# Substitutions in a nanobody against a Bacillus substrate-binding protein

The target was a Bacillus protein annotated as a branched-chain amino acid ABC transporter substrate-binding protein, and the sequence used may represent just one domain. The site was a largely helical surface, with hydrophobic side chains bordered by acidic ones.

Target sequence: MSLRDLDTVDFMGYDEDKKVAYLIIVDEEDWKDEEKHIDLLEEKINLYLGFIESEEVYERYPEVKGYNFVIKIYGKYRCTKWGKEFLEKVDEVLVEAGYGFQYVHKPFDEPEQTNNITD

Starting nanobody: QVQLQESGGGLVQAGGSLRLSCTTSGFTFRSYTVSWFRQAPGEEREFVGAITAITGNTDYADSVKGRFTISRDNAKNTFYLQMNSLKTEDTAVYYCAASRLINPFGREDKYYWGQGTQVTVSS

Here is the predicted structure of the unmutated complex.
Amino acid sequence: MSLRDLDTVDFMGYDEDKKVAYLIIVDEEDWKDEEKHIDLLEEKINLYLGFIESEEVYERYPEVKGYNFVIKIYGKYRCTKWGKEFLEKVDEVLVEAGYGFQYVHKPFDEPEQTNNITD
Amino acid sequence: QVQLQESGGGLVQAGGSLRLSCTTSGFTFRSYTVSWFRQAPGEEREFVGAITAITGNTDYADSVKGRFTISRDNAKNTFYLQMNSLKTEDTAVYYCAASRLINPFGREDKYYWGQGTQVTVSS
Repeated sequence: MSLRDLDTVDFMGYDEDKKVAYLIIVDEEDWKDEEKHIDLLEEKINLYLGFIESEEVYERYPEVKGYNFVIKIYGKYRCTKWGKEFLEKVDEVLVEAGYGFQYVHKPFDEPEQTNNITD
Repeated sequence: QVQLQESGGGLVQAGGSLRLSCTTSGFTFRSYTVSWFRQAPGEEREFVGAITAITGNTDYADSVKGRFTISRDNAKNTFYLQMNSLKTEDTAVYYCAASRLINPFGREDKYYWGQGTQVTVSS
């Protein structure tokens, strides 16, 4: 799964106690072409919103009916200043629309301290 | 296919009012923003204002703030630009445009555009 796969949702995770469903994006792109990277993120996030809005999410995962949705990005590479600015604006827009948003920088060598996501 | 069509343009005297309509169709998503832009001959296209369809939150360019109001009709797929206290410098072709919700830098190459409607303000 990658940002360039615009036809699929990478992973779902959920927390039954908090009734939160995580729609997970795996971002393996470096930040050398910031404009292209931002374009890919925008398209992938909008794809995930479409998955929720079409109610296909409930056809595939009926257990998350009534859950709150969080868009979560695991980024392999550290984002640039412009990338951080973009992600902050995405957070504002998503929260205003009633969604959660998280971005986690997760290179291969760092431990997974908060990763509770299941398939 | 996503389509937007403006209407309501015309000739109006300075100090007058005019209401533009933007009728939308073919949307398969509910999370989007509708924006109004304008372009006078020989000038760059200028942002006028926007409304987020789900929330109804609005934003306006400083040049029109307090004079222009964006709204929507809940029963129709139509957005409005109410223009009051019109000035000759408001003369332009007005465009409505839509963007998916996640376009936080307002990249215009990602917009769906209407054809435009002419507004002419005479003194």

Residues are numbered sequentially along each chain, without an antibody numbering scheme. All structures were computed, and each change in binding reflects a model's assessment of the predicted interface rather than a measurement.

In the starting model, the nanobody's CDR3 laid L101, I102, P104 and F105 across a patch that included target I38, I45, L49, W82, F86, V90, V93 and L94. From the same loop, R107 and K110 formed salt bridges at the acidic edge around target D39 and E42. CDR1 met target E53, and CDR2 reached target E96.

## S31A and P104V

In CDR1, S31 hydrogen-bonded to target E53 through both backbone and side chain, while P104 in CDR3 rested against target E42, F86, K89 and V90. With alanine and valine in their places, predicted affinity increased, and this variant became the current lead.

A31 kept the backbone bond and added packing against target L49. V104 still touched target F86, K89 and V90, and its backbone now hydrogen-bonded to E42, although binder T55 lost contact with target E96. Proline has no amide hydrogen to donate, so replacing it beside a glutamate plausibly helped, but either substitution could have contributed.

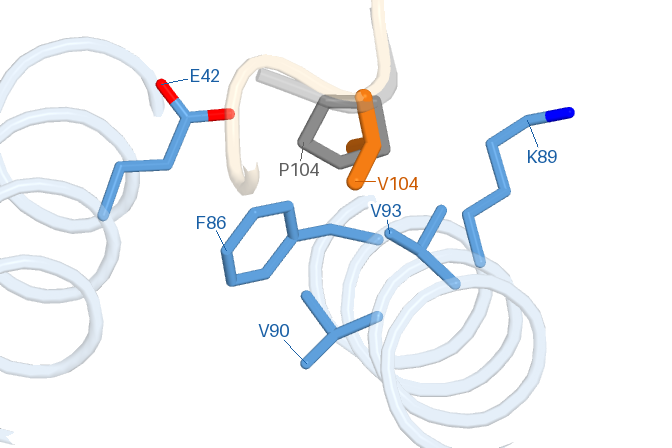
P104V beside target E42, F86, K89 and V90, with the old side chain in gray, the new one in orange and target residues in blue. In every panel, a dashed line is a polar contact in that particular model; some don't hold up in repeat predictions, and the text doesn't count them.

## R100T and I102L

Binder R100 lay against target N46 and hydrogen-bonded to its backbone. I102 sat among target E42, I45, N46, V93 and L94, bonding to N46 through its own backbone. Substituting threonine and leucine left predicted affinity about the same, and the pair was not carried forward.

Both new residues kept much of the packing, but their hydrogen bonds to N46 disappeared, as did the bond from binder V104 to target E42. Binder T55 returned to target E96. These contacts do not readily explain why the losses cost so little.

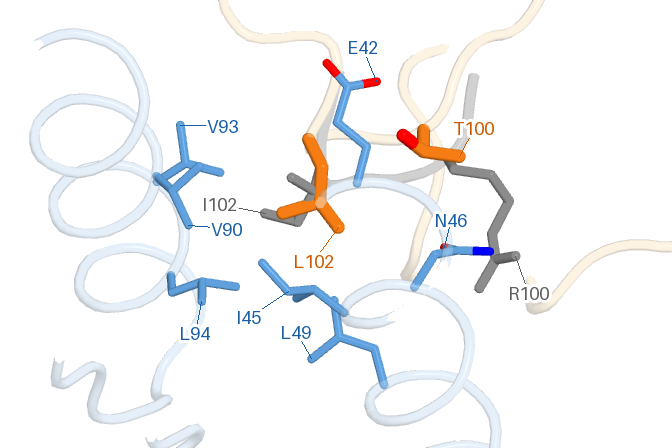
R100T and I102L among target residues including E42, I45, N46 and L94.

## F105I

The ring of binder F105 nestled against target W82, F86 and K89. Predicted affinity decreased when isoleucine replaced it, so phenylalanine stayed.

I105 touched only target I38. A shorter, branched side chain probably could not reach across to the target's aromatic residues, however hydrophobic it was.

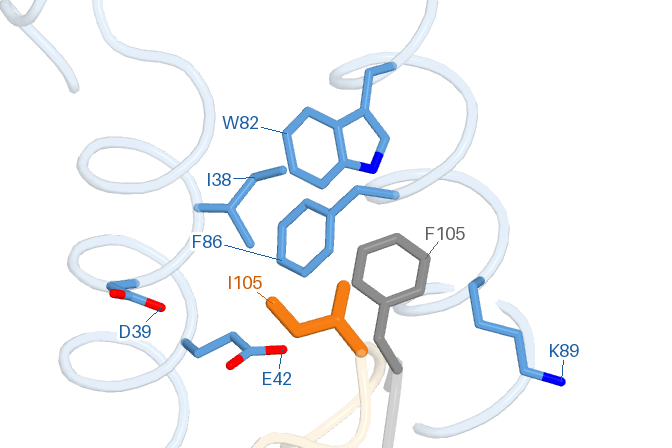
F105I with target I38, W82, F86 and K89.

## L101W

Binder L101, which bridged target L49 and V93, was enlarged to tryptophan. Predicted affinity was far lower than for the current lead.

W101 still met target L49 but exchanged V93 for A97 and Y99. The indole may have been too bulky for the space leucine occupied, and the contacts it found farther along the surface evidently did not compensate.

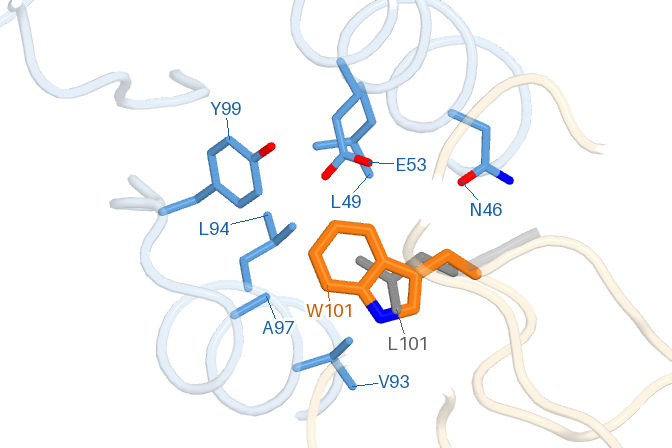
L101W with target L49, V93, A97 and Y99.

## V104L

Binder V104 contacted target F86, K89 and V90 while its backbone bonded to E42. Lengthening it to leucine decreased predicted affinity, and valine was retained.

L104 had the same partners, but neighbouring F105 lost target K89, while binder T55 regained target E96. The larger side chain may have crowded the adjacent phenylalanine, though the contacts offer only that hint.

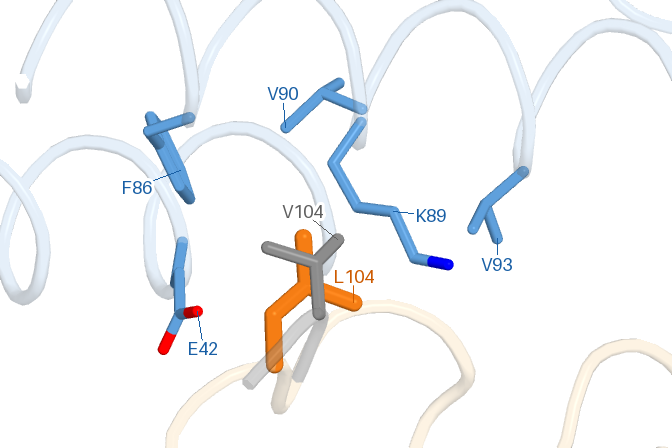
V104L beside target E42, F86, K89 and V90.

## F29L

F29 in CDR1 only grazed target E53. With leucine there, predicted affinity was higher, and the substitution joined the current lead.

L29 itself had no persistent contact with the target. Instead, binder T28 settled against target S54, A31 against target E53, and T55 against target E96. This CDR1 position commonly points into the nanobody's core, so a smaller residue may have let the loop sit more closely against the helix.

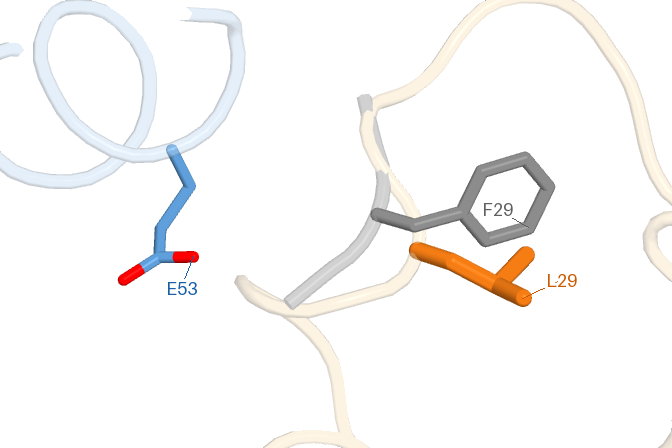
F29L shown with target E53.

## I54L

In CDR2, I54 touched target E53 and A97. Exchanging it for its isomer leucine gave lower predicted affinity, and the current lead stood.

L54 kept A97 but no longer reached E53. Since the volume was essentially unchanged, the position of the branch probably mattered for spanning these target residues.

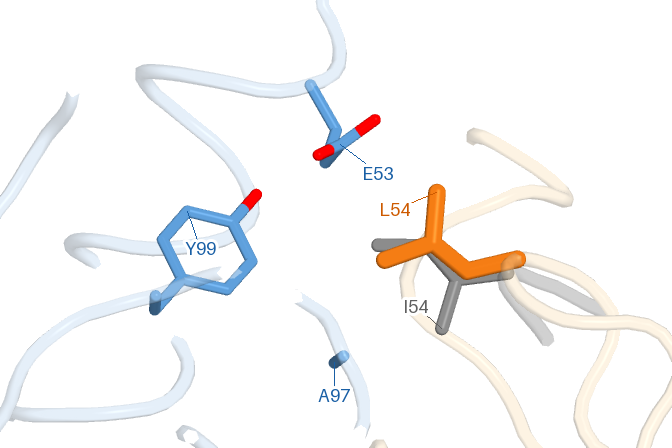
I54L with target E53, A97 and Y99.

## A31S and N57T

Binder A31, now lying against target E53, was returned to serine, and N57 in CDR2, which hydrogen-bonded to target E96, became threonine. Predicted affinity decreased, and neither substitution was kept.

S31 made only glancing contact with E53, and T57 had no stable partner. Binder T28 also lost target S54 and I102 lost target L49, although R100 gained a bond to the backbone of target N46. This variant alone could not separate a disturbed CDR1 from the missing CDR2 hydrogen bond.

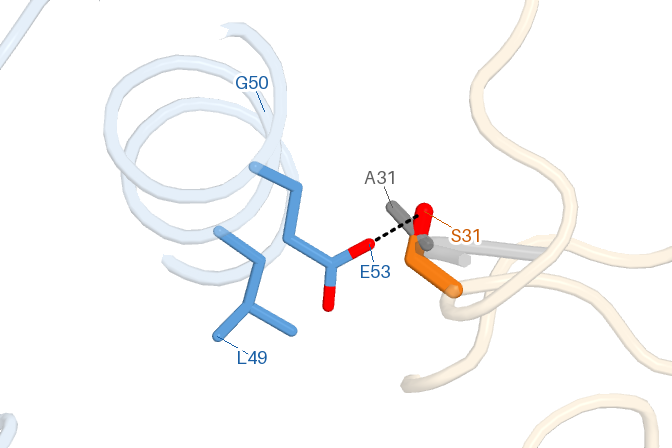
A31S beside target L49, G50 and E53.

## N57S

Here binder N57, the hydrogen-bond partner of target E96, was changed to serine on its own. Predicted affinity was essentially unchanged, and asparagine remained in the current lead.

S57 made no lasting contact with the target, so the bond appeared dispensable. An exposed hydrogen bond often contributes little because water can satisfy both partners.

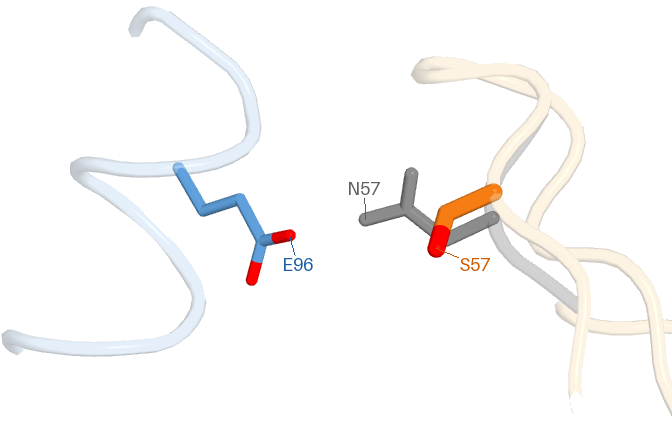
N57S shown with target E96.

## A31S and N57S

This variant placed serine at both binder A31, which touched target E53, and N57, which bonded to target E96. Its predicted affinity was lower than that of the current lead.

S31 formed a backbone hydrogen bond to E53 and S57 was disengaged. Once again binder T28 left target S54 and I102 left target L49, while R100 gained its bond to target N46. Because N57S alone had been neutral, A31S was the likely cause. Alanine's small nonpolar side chain seemed to suit this spot better than a hydroxyl.

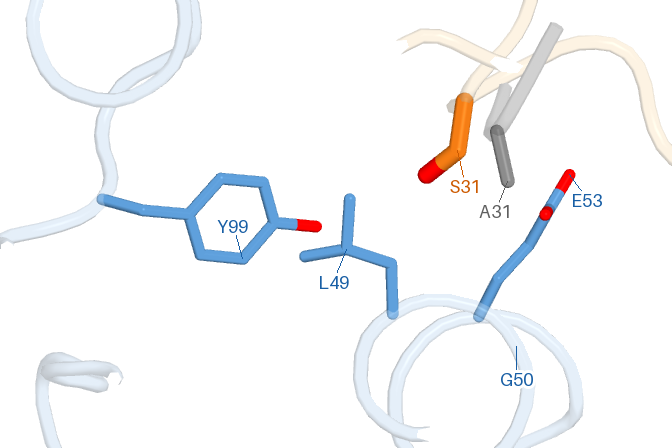
A31S with target L49, G50, E53 and Y99.

## R30Y

R30 in CDR1 ran alongside target E53 and formed a salt bridge with it. When it became tyrosine, predicted affinity decreased, so arginine was kept.

Y30 still packed against E53 and bonded to it through the backbone, but the charge pair was gone. So were the contacts of binder T28, T55 and I102 with target S54, E96 and L49, respectively. The salt bridge may have helped position the surrounding loops.

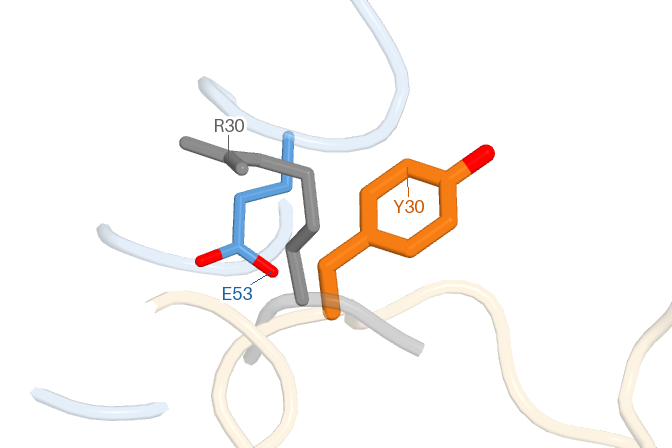
R30Y beside target E53.

## R107N

R107 in CDR3 formed salt bridges with target E35 and D39. Replacing it with asparagine made no appreciable difference to predicted affinity, and the current lead was unchanged.

N107 had no consistent contact with the target. These peripheral salt bridges apparently added little, perhaps because they were well solvated and binder K110 already supplied a positive charge nearby.

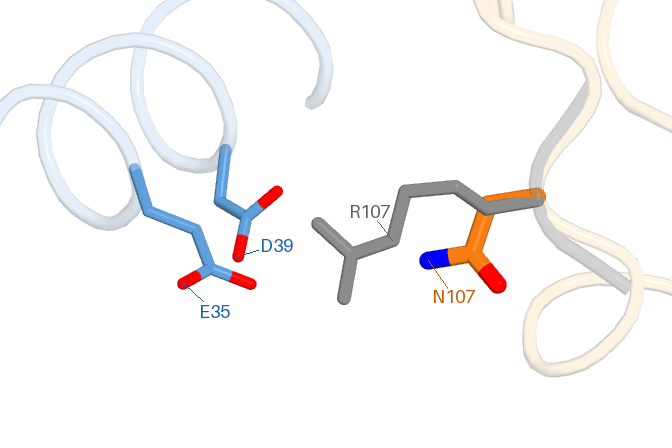
R107N with target E35 and D39.

## V104A and R107S

Binder V104, against target F86, K89 and V90, was trimmed to alanine, while R107, paired with target E35 and D39, became serine. Predicted affinity stayed about level, and the variant was not adopted.

A104 lost V90 but retained F86, K89 and the backbone bond to target E42, whereas S107 no longer engaged the target. Taken with the leucine result, this suggested that a compact residue with a free backbone amide mattered more at position 104 than extra hydrophobic surface.

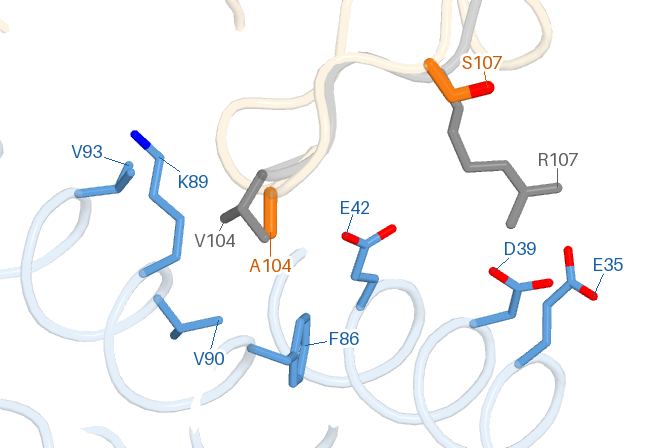
V104A and R107S with target E35, D39, E42, F86, K89 and V90.

## R100P

In the current lead, binder R100 simply leaned on target N46. Proline at this position increased predicted affinity and was carried forward.

P100 touched the same residue, so the contacts do not explain the gain. Proline restricts the backbone and may have held CDR3 in a shape that presented L101 and I102 well.

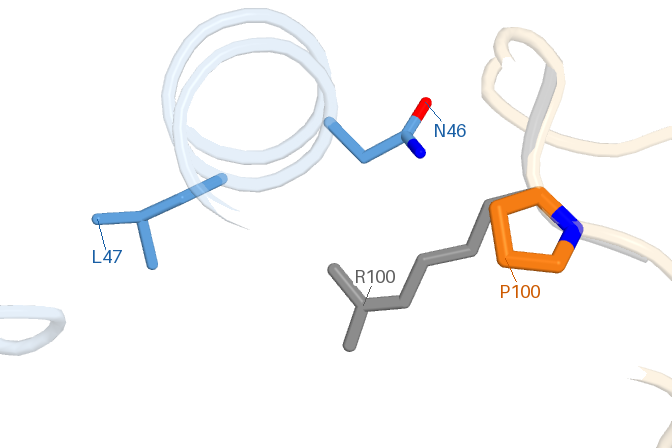
R100P beside target N46 and L47.

## T55Y and R107Y

Tyrosine replaced both binder T55, which rested on target E96, and R107, the partner of target E35 and D39. Predicted affinity decreased sharply, and both substitutions were dropped.

Y55 packed against target E96 and A97 and hydrogen-bonded to the backbone of E96 and G98, while Y107 found no steady partner. In CDR1, T28 lost target S54 and A31 lost target L49. The earlier tolerance at position 107 casts suspicion on Y55, whose bulk may have displaced CDR1, but neither tyrosine was tested alone.

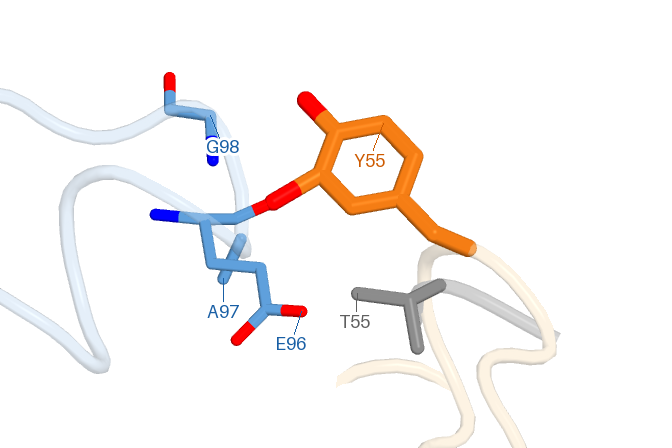
T55Y with target E96, A97 and G98.

## R30A and V104Q

Binder R30, salt-bridged to target E53, became alanine. V104, which touched target F86, K89 and V90 and bonded to E42, became glutamine. The resulting predicted affinity was much lower, and the current lead held.

The nanobody shifted on the target. A30 now met target N46 and L49, and Q104 gave up the E42 bond, packing against target I38 and F86 and hydrogen-bonding to E85 and K89. Removing a charge pair while placing a long polar residue on the hydrophobic patch probably destabilized the original arrangement, though the share of each is unknown.

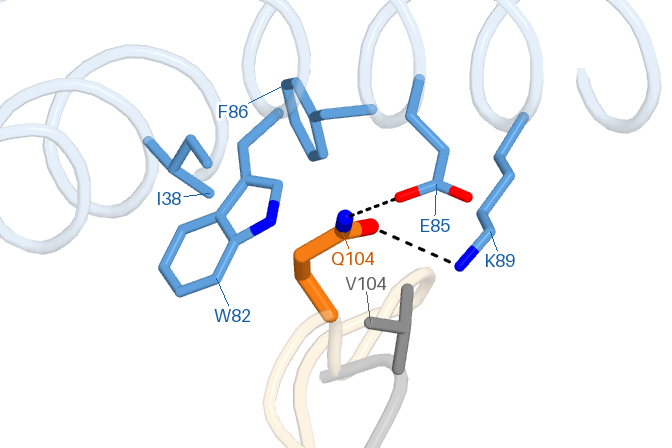
V104Q with target I38, E85, F86 and K89, the previous binder superimposed on the new pose.

## F105M

Binder F105, by now in contact with target I38, W82, F86 and K89, was changed to methionine. Predicted affinity came out lower, and phenylalanine was again retained.

M105 held on to W82 alone. Binder A31, V104 and R107 also lost target L49, V90 and E35, respectively. With both a branched and a flexible replacement falling short, this pocket seemed to prefer a broad, flat ring.

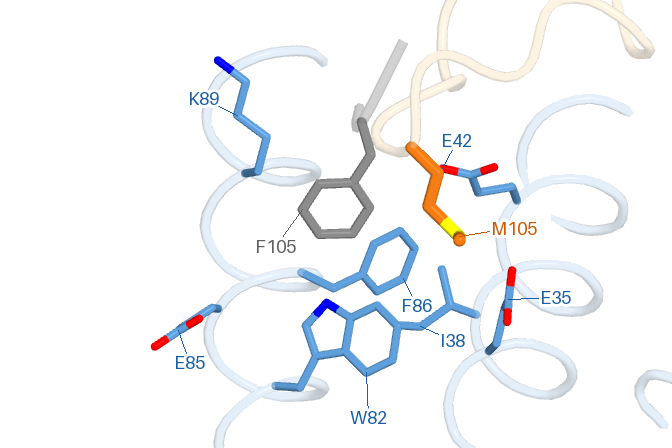
F105M among target I38, W82, F86 and K89.

## P100I

Isoleucine replaced binder P100, which sat against target N46. Predicted affinity decreased, so proline stayed.

I100 reached target E42 as well as N46, and binder V104 and F105 picked up target V93 and E85. However, binder L101 lost target L49, I102 lost its backbone bond to target N46, and T28 lost target S54. This fitted the idea that position 100 acted mainly through loop shape.

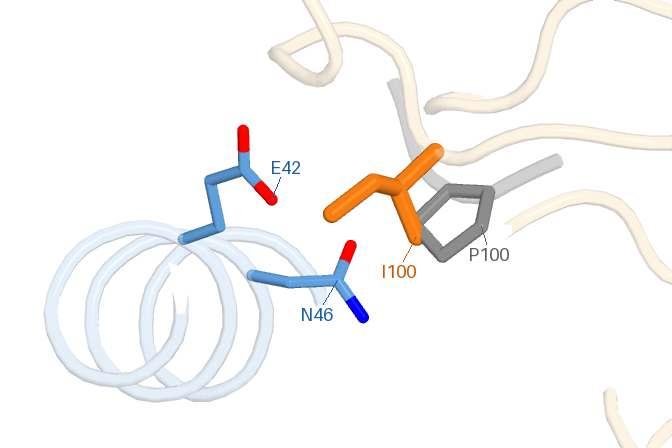
P100I beside target E42 and N46.

## The design carrying F29L, S31A, R100P and P104V

The best design combined these four substitutions. Its predicted affinity was far higher than that of the starting nanobody, and its interface was modelled with confidence.

Final sequence: QVQLQESGGGLVQAGGSLRLSCTTSGFTLRAYTVSWFRQAPGEEREFVGAITAITGNTDYADSVKGRFTISRDNAKNTFYLQMNSLKTEDTAVYYCAASPLINVFGREDKYYWGQGTQVTVSS

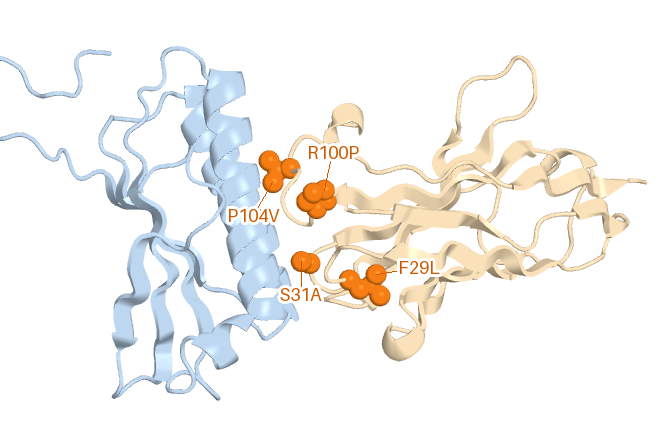
The whole complex, with the target in pale blue, the nanobody in pale orange and the side chains changed by F29L, S31A, R100P and P104V as orange spheres.

## What the predictions favored

The predictions favored a hydrophobic CDR3 closely fitted to the target's helices. That meant leucine at binder position 101 across target L49 and V93, isoleucine at 102 among target I45, N46 and L94, and phenylalanine at 105 against target W82 and F86. Leucine at 102 was tolerated alongside R100T. Position 104 suited a small nonpolar residue able to donate a backbone hydrogen bond to target E42, and proline did best at 100, probably by shaping the loop.

Around this core, the models preferred binder L29, A31 and I54, with R30 supplying a positive charge opposite target E53. The polar contacts of binder N57 and R107 could be given up at little predicted cost, while the salt bridges of K110 went untested.

The predictions argued against extra bulk at binder positions 101 and 104, loss of the ring at 105 and serine at 31. Less certainly, since each came with another substitution, they also disfavored tyrosine at 55 and glutamine at 104. Several of these residues made new contacts yet came with lower predicted affinity, so preserving the fit of CDR1 and CDR3 together appeared to matter more than adding local interactions.